The starting design is a 90-residue minibinder that rests its second and fourth helices against a TonB C-terminal domain-containing protein from Oxalobacteraceae. All structures and binding outcomes here are computed, not measured.

Target: MSNKMFANKHYLGLVAALLLSGAASAIEVPATPDSRNCKADYPRAALANEEQGTVSMSLLVSAGGEVKDSRINKSSGSRALDNAALRKLAACKFAPGSKDGAPADTWTRVDYAWKID

Starting design: MSFEELLDRMEEAYRRGDEEALVDTFEAIDEYLDENDPSAEEFLELAEEQGRRADRAIAANPGRSSEAKIMLRVSAKQLMIEALEALRRQ

Computed backbone of the complex, before any changes:
């Protein structure tokens, strides 16, 4: 005796599931730094030459939170500053990113600003 | 010391897990590039070869730290960046 309105509930469920599935399949959440101490030491030669600038990097962070790979998107103008930032960030722990709600390898963008003050 | 010898030293430091030697050699490569202006074509060729060497060394010693792997890979990417900057200076 409870078989009357299932068609409308089934259509609502199908539409909601389709929308959630489509949104979920498009969602990537990149990794984020999990450590407060990701500050690199100023390279001695770069400091002596008063080199400053911002390096823009992309880091491939594994589902386990480890840095697997890197790219320089834009150099700070100093090879030593770029390399020191990459070395420090590669040693930092990251909270892994996700794809469709599951931990996954993700590329994340990090800007590192080198300032002498 | 030649640039190729510095690259060989970096790979050897990676293989033996000597991160202090890796950092020292990485800094020596940077100093070499500051003191020398090799041709852009020479650097492009070396950058490609260094990329293949880094991949092989990492595959042979996959248990090294993420920092060590990044330093080894970055040496090839820095060669490419320097070659492109040398072309721009022309």
């Amino acid at each position: 005796m409870s078989n009357k309105m299932f068609a409308n509930k089934h259509y609502l469920g199908l539409v909601a599931a389709l929308l959630l599935s489509g949104a979920a399949s498009a969602i990537e959440v990149p990794a984020t730094p999990d450590s407060r101490n990701c500050k690199a030491d100023y390279p001695r030669a770069a400091l002596a030459n008063e080199e400053q600038g911002t390096v823009s990097m992309s880091l491939l962070v594994s589902a386990g939170g480890e840095v697997k790979d890197s790219r320089i998107n834009k150099s700070s103008g100093s090879r030593a500053l770029d390399n020191a930032a990459l070395r420090k960030l590669a040693a930092c722990k990251f909270a892994p990113g996700s794809k469709d709600g599951a931990p996954a390898d993700t590329w994340t963008r990090v800007d590192y600003a080198w300032k002498i003050d | 010391m030649s640039f190729e010898e510095l690259l060989d030293r970096m790979e050897e430091a990676y293989r033996r897990g000597d991160e202090e030697a890796l950092v020292d050699t990485f800094e020596a490569i940077d100093e070499y590039l500051d003191e020398n202006d090799p041709s852009a074509e020479e650097f492009l060729e070396l950058a490609e070869e260094q990329g293949r060497r880094a991949d092989r060394a990492i595959a042979a010693n996959p248990g090294r730290s993420s920092e060590a792997k990044i330093m080894l890979r970055v040496s090839a990417k820095q060669l490419m960046i320097e070659a492109l900057e040398a072309l721009r200076r022309q």

The binder's Asp30, Asp34 and Glu82 form salt bridges with target Arg79, while its Val23, Phe26 and Met71 lie against target Arg87. Binder Lys77 pairs with target Asp69. Each variant edits the reference, the best binder so far.

## Variant 1

Problem: How do Glu27 to Met, Glu67 to Arg, Arg73 to Glu and Glu82 to Asp change affinity?

Solution: Predicted affinity stays about level, so the reference stands. In a shifted pose, Arg67 hydrogen-bonds to the backbone of target Ala91 and Cys92, and Met27 meets target Pro43. Losing Arg73's hydrogen bond and Glu82's salt bridge may offset these gains.

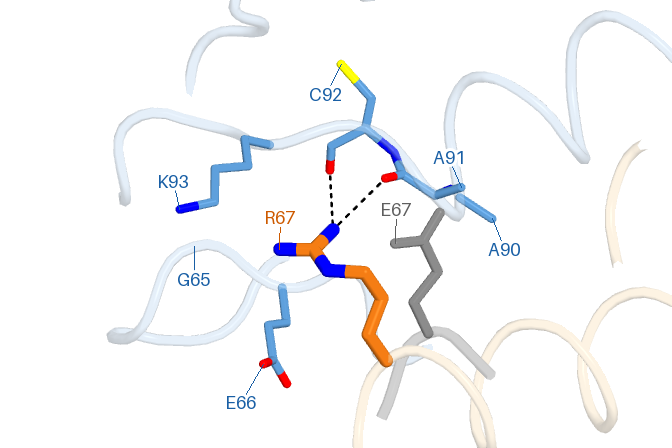
Glu67 (gray, overlaid on the new pose) to Arg (orange), near target Ala91 and Cys92 (blue). These views use one predicted model apiece and draw its polar contacts as dashes; only those that persist from model to model count as bonds in the text.

## Variant 2

Problem: Where do Phe26 to Trp, Glu27 to Gln, Asp30 to Ala and Asp34 to Ser leave the binder?

Solution: Behind the reference in predicted binding. No reliable pose emerges, plausibly because two acidic partners of target Arg79 disappear.

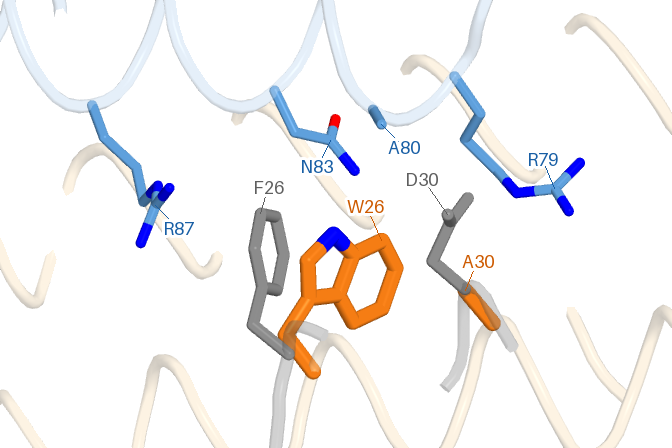
Phe26 to Trp and Asp30 to Ala on the earlier pose, near target Arg79 and Arg87.

## Variant 3

Problem: Are Val23 to Pro and Lys77 to Tyr worth keeping?

Solution: No, predicted binding declines, and the pose is uncertain. Proline may disturb helix 2, and tyrosine lacks the charge that pairs with target Asp69.

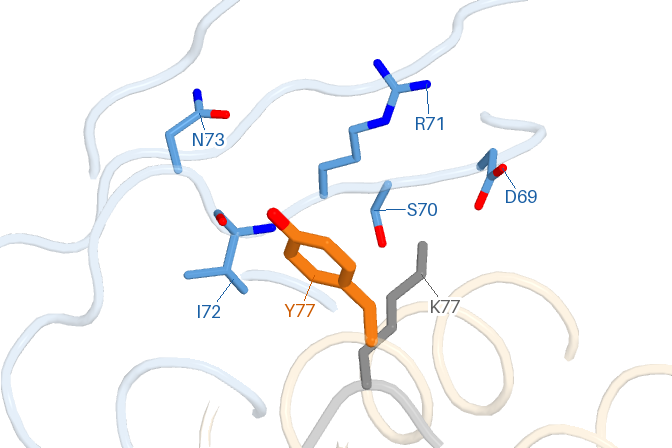
Lys77 to Tyr on the earlier pose, near target Asp69 and Ser70.

## Variant 4

Problem: How do Asp30 to Ser and Lys77 to Tyr affect affinity?

Solution: They are predicted to lower it. Each helix gives up a salt bridge, which may explain why the binder finds no clear position.

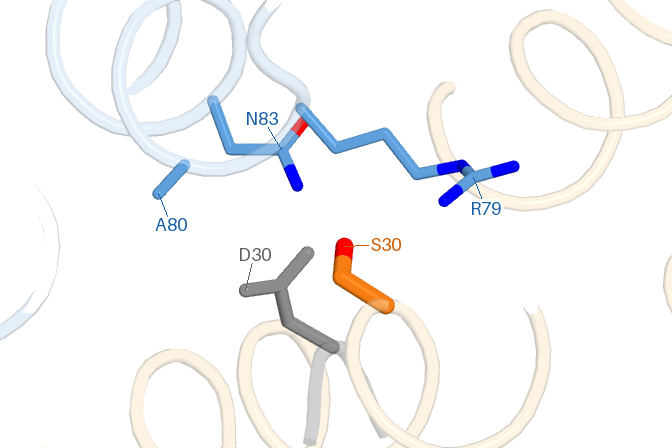
Asp30 to Ser, near target Arg79 and Asn83.

## Variant 5

Problem: Where does the variant with Val74 to Leu and Glu82 to Lys stand?

Solution: Behind the reference in modelled binding, with its placement unresolved. Leucine may crowd target Leu86, which valine touches, and lysine may repel target Arg79.

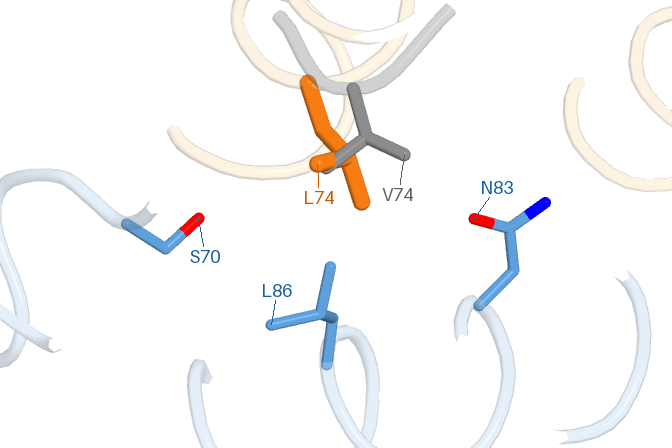
Val74 to Leu, near target Leu86.

## Variant 6

Problem: Should Phe26 to Gln, Asp30 to Tyr, Met71 to Tyr and Lys77 to Thr be kept?

Solution: No, computed binding weakens. The new contacts are unknown, but two salt-bridging charges go, and nonpolar packing around target Arg87 may suffer.

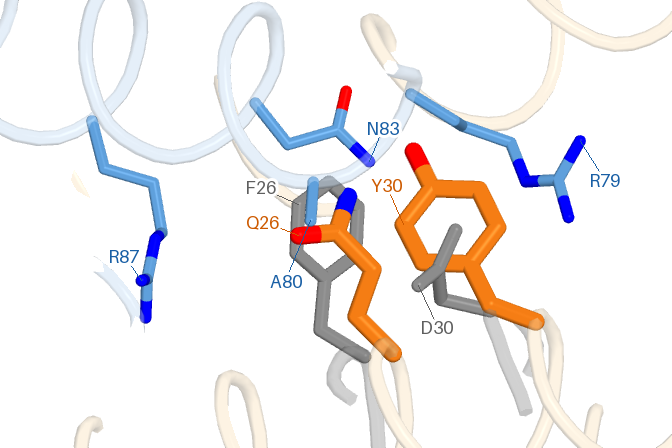
Asp30 to Tyr and Phe26 to Gln on the earlier pose, near target Arg79 and Arg87.

## Variant 7

Problem: What do Asp30 to Tyr and Gln78 to Asp do to affinity?

Solution: Expected affinity falls, without a dependable pose. Tyrosine cannot salt-bridge target Arg79, and aspartate may be too short for Gln78's hydrogen bond to target Asn83.

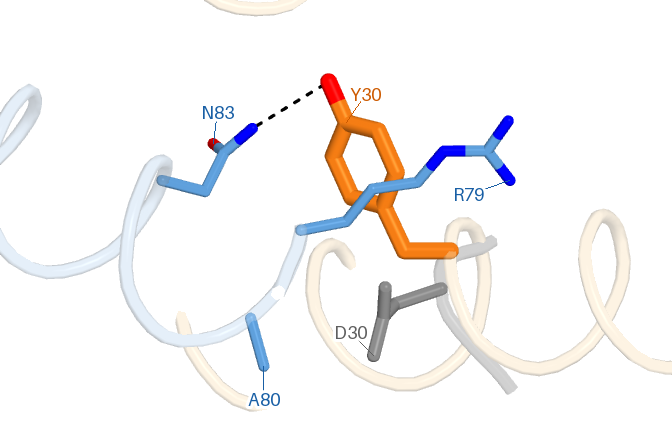
Asp30 to Tyr, near target Arg79 and Asn83.

## Variant 8

Problem: How does the binder compare after Arg73 to Lys and Lys77 to Ile?

Solution: It is predicted to trail the reference, its position unclear. Isoleucine cannot pair with target Asp69, and the shorter Lys73 may miss the backbone of target Lys68.

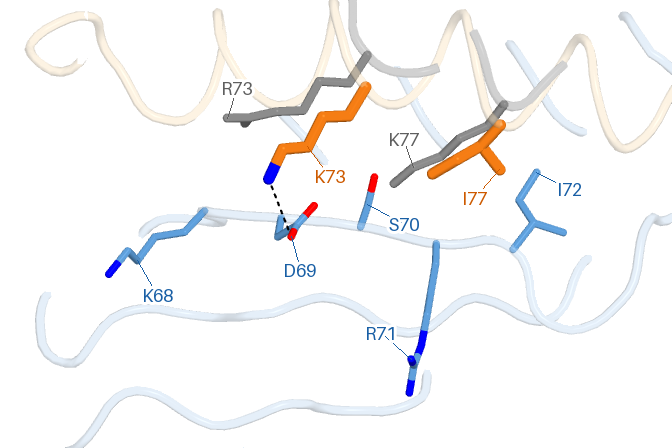
Lys77 to Ile and Arg73 to Lys, near target Lys68 and Asp69.

## Variant 9

Problem: Are Asp30 to Asn and Arg73 to Lys worth adopting?

Solution: No, modelled binding drops and no pose is convincing. Asparagine keeps aspartate's shape, suggesting that charge matters beside target Arg79, though Lys73 may contribute.

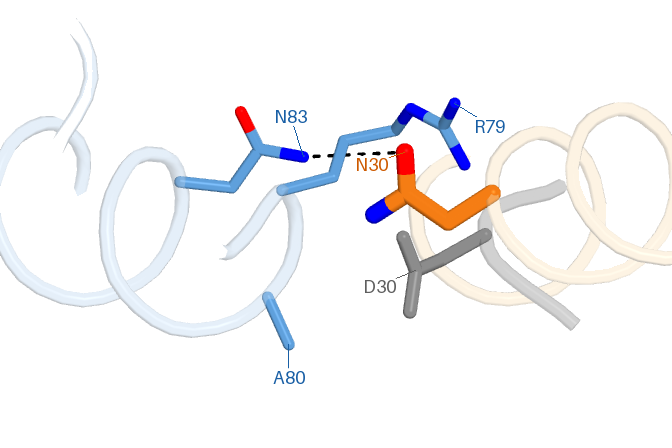
Asp30 to Asn, near target Arg79.

## Variant 10

Problem: How do Val23 to Ile, Leu33 to Phe, Lys77 to Glu and Gln78 to Val change affinity?

Solution: Predicted affinity decreases. The geometry is uncertain, but Glu77 may repel target Asp69, and valine's side chain cannot hydrogen-bond to target Asn83.

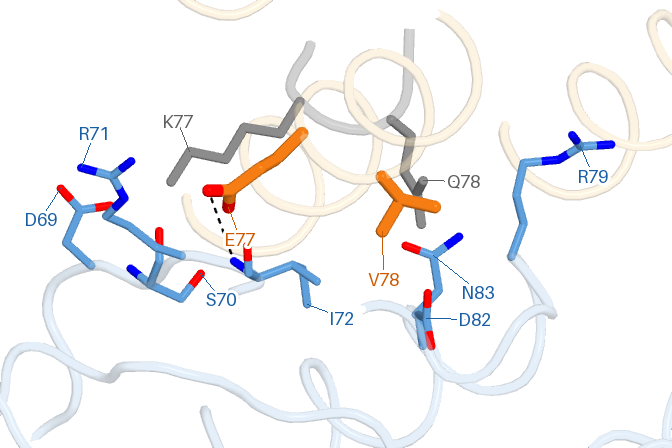
Gln78 to Val and Lys77 to Glu, near target Asp69 and Asn83.

## Variant 11

Problem: Where do Asp34 to Tyr and Lys77 to Tyr put the binder?

Solution: Below the reference in computed binding, with no settled pose. Bulky, neutral rings seem poor substitutes for salt bridges to target Arg79 and Asp69.

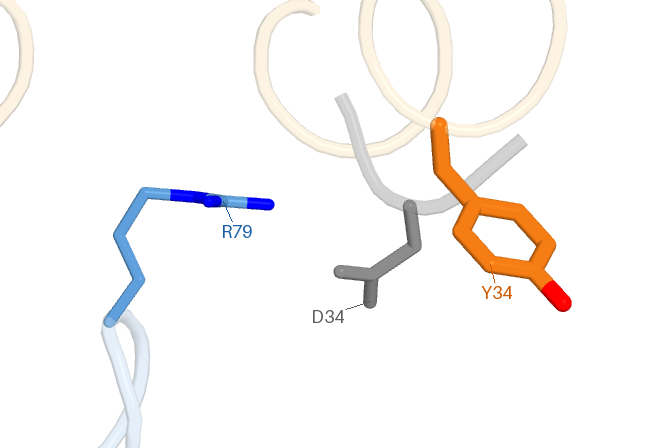
Asp34 to Tyr on the earlier pose, near target Arg79.

## Variant 12

Problem: Do Phe26 to Leu and Gln78 to Tyr merit keeping?

Solution: No, expected binding declines. Leucine offers target Arg87 less surface, and tyrosine may crowd target Arg79 and Asn83, but no trustworthy pose confirms either idea.

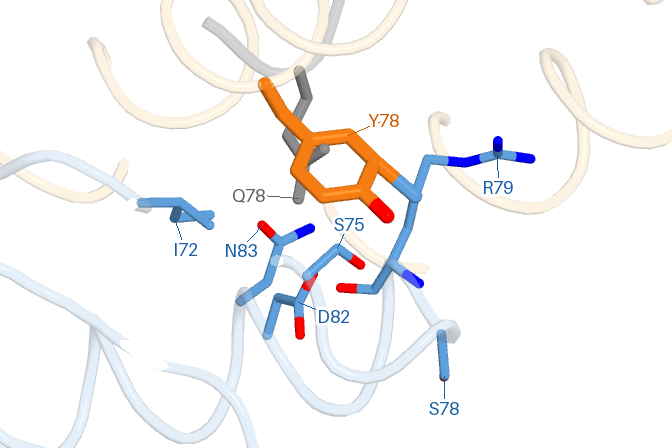
Gln78 to Tyr, near target Arg79 and Asn83.

## Variant 13

Problem: How do Asp55 to Ala and Ile70 to Thr change affinity?

Solution: Predicted affinity rises greatly, and this variant becomes the reference. Ile70 touches target Val67, Asp69 and Ala90, whereas the smaller threonine sits on target Ala90 and Ala91 in a shifted pose. Binder Asp30 switches its salt bridge from target Arg79 to Arg87, and binder Glu27 reaches target Pro43.

Threonine may permit this reseating. Position 55, on helix 3, has no lasting target contact before or after, yet could act indirectly, so neither edit earns sole credit.

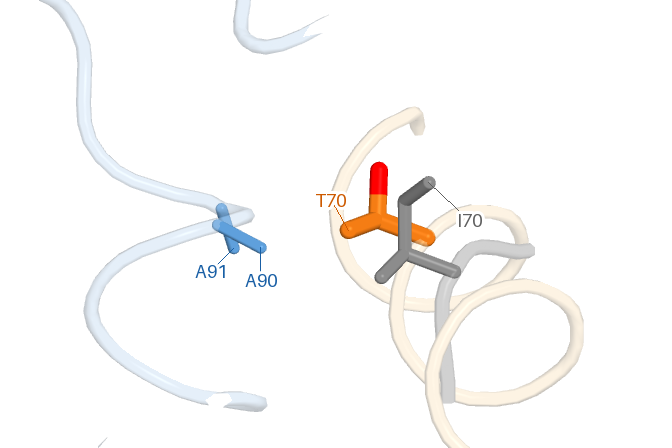
Ile70 to Thr, with the old binder on the new pose, near target Ala90 and Ala91.

## Variant 14

Problem: Where do Phe26 to Gln, Asp30 to Glu, Glu31 to Trp and Gln78 to Thr leave the binder?

Solution: Far behind the new reference in predicted binding, and hard to place. Glutamate may be too long for Asp30's links to target Asn83 and Arg87, and threonine too short for Gln78's contacts with target Ile72 and Leu86.

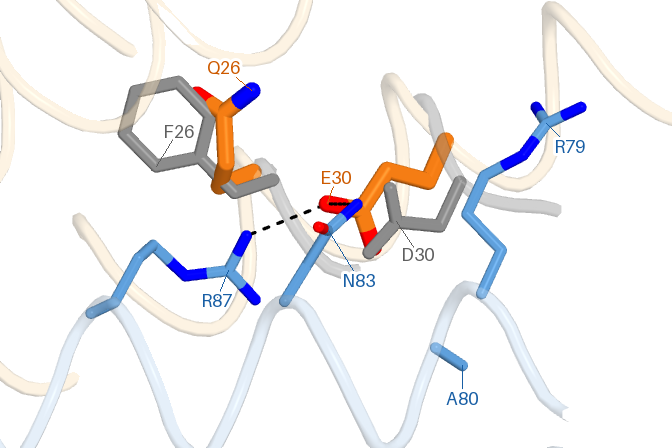
Asp30 to Glu and Phe26 to Gln, near target Asn83 and Arg87.

## Variant 15

Problem: Are Glu27 to Val, Asp30 to Leu, Thr70 to Phe and Ser75 to Trp worth keeping?

Solution: No, modelled binding falls sharply, leaving the pose in doubt. Leucine forfeits the salt bridge to target Arg87, and two large rings may obstruct helix 4's approach.

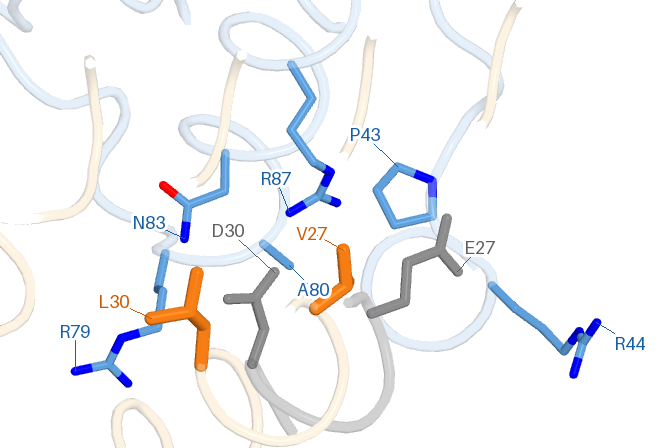
Asp30 to Leu and Glu27 to Val on the earlier pose, near target Pro43 and Arg87.

## Variant 16

Problem: How do Phe26 to Leu, Phe43 to Met, Glu67 to Phe and Met71 to Ile affect affinity?

Solution: They raise predicted affinity, and all are carried forward. Leu26 and Ile71 preserve the packing against target Arg87, which gains a backbone hydrogen bond with Leu26 and a hydrogen bond with binder Ser75. Phe67 may suit nonpolar target Ala91 better than glutamate does, while position 43 still only grazes target Arg79.

No edit is isolated here. Leu26 also appears in the unsuccessful variant 12, so its context probably matters.

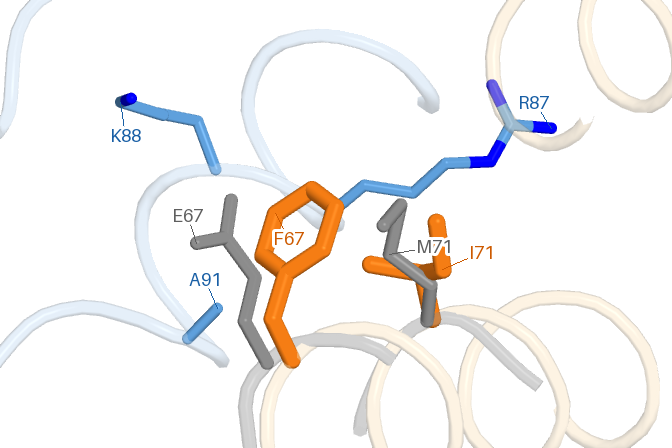
Glu67 to Phe and Met71 to Ile, near target Arg87 and Ala91.

## What the target wants

Variant 16, which also carries both edits of variant 13, is the best overall and is predicted to bind far better than the start.

Final design: MSFEELLDRMEEAYRRGDEEALVDTLEAIDEYLDENDPSAEEMLELAEEQGRRAARAIAANPGRSSFAKTILRVSAKQLMIEALEALRRQ

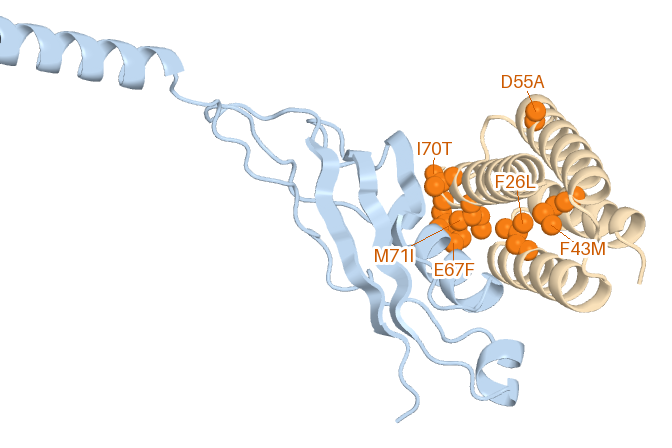
The final complex, with the target pale blue, the binder pale orange and side chains that differ from the start as orange spheres.

The predictions favor complementary charges: binder Asp30 against target Arg87, binder Asp34 and Glu82 against target Arg79, and binder Lys77 against target Asp69. Around target Arg87, they favor nonpolar side chains at binder positions 26 and 71 and a small hydrogen-bonding one at 75. Along helix 4, compact Thr70 and nonpolar Phe67 cover target Ala91, while Val74 and Gln78 meet target Leu86.

They argue against replacing binder Asp30, Lys77 or Gln78, reversing the charge at 82, or adding large rings at 70 and 75. Because every variant combines edits, these preferences remain inferences.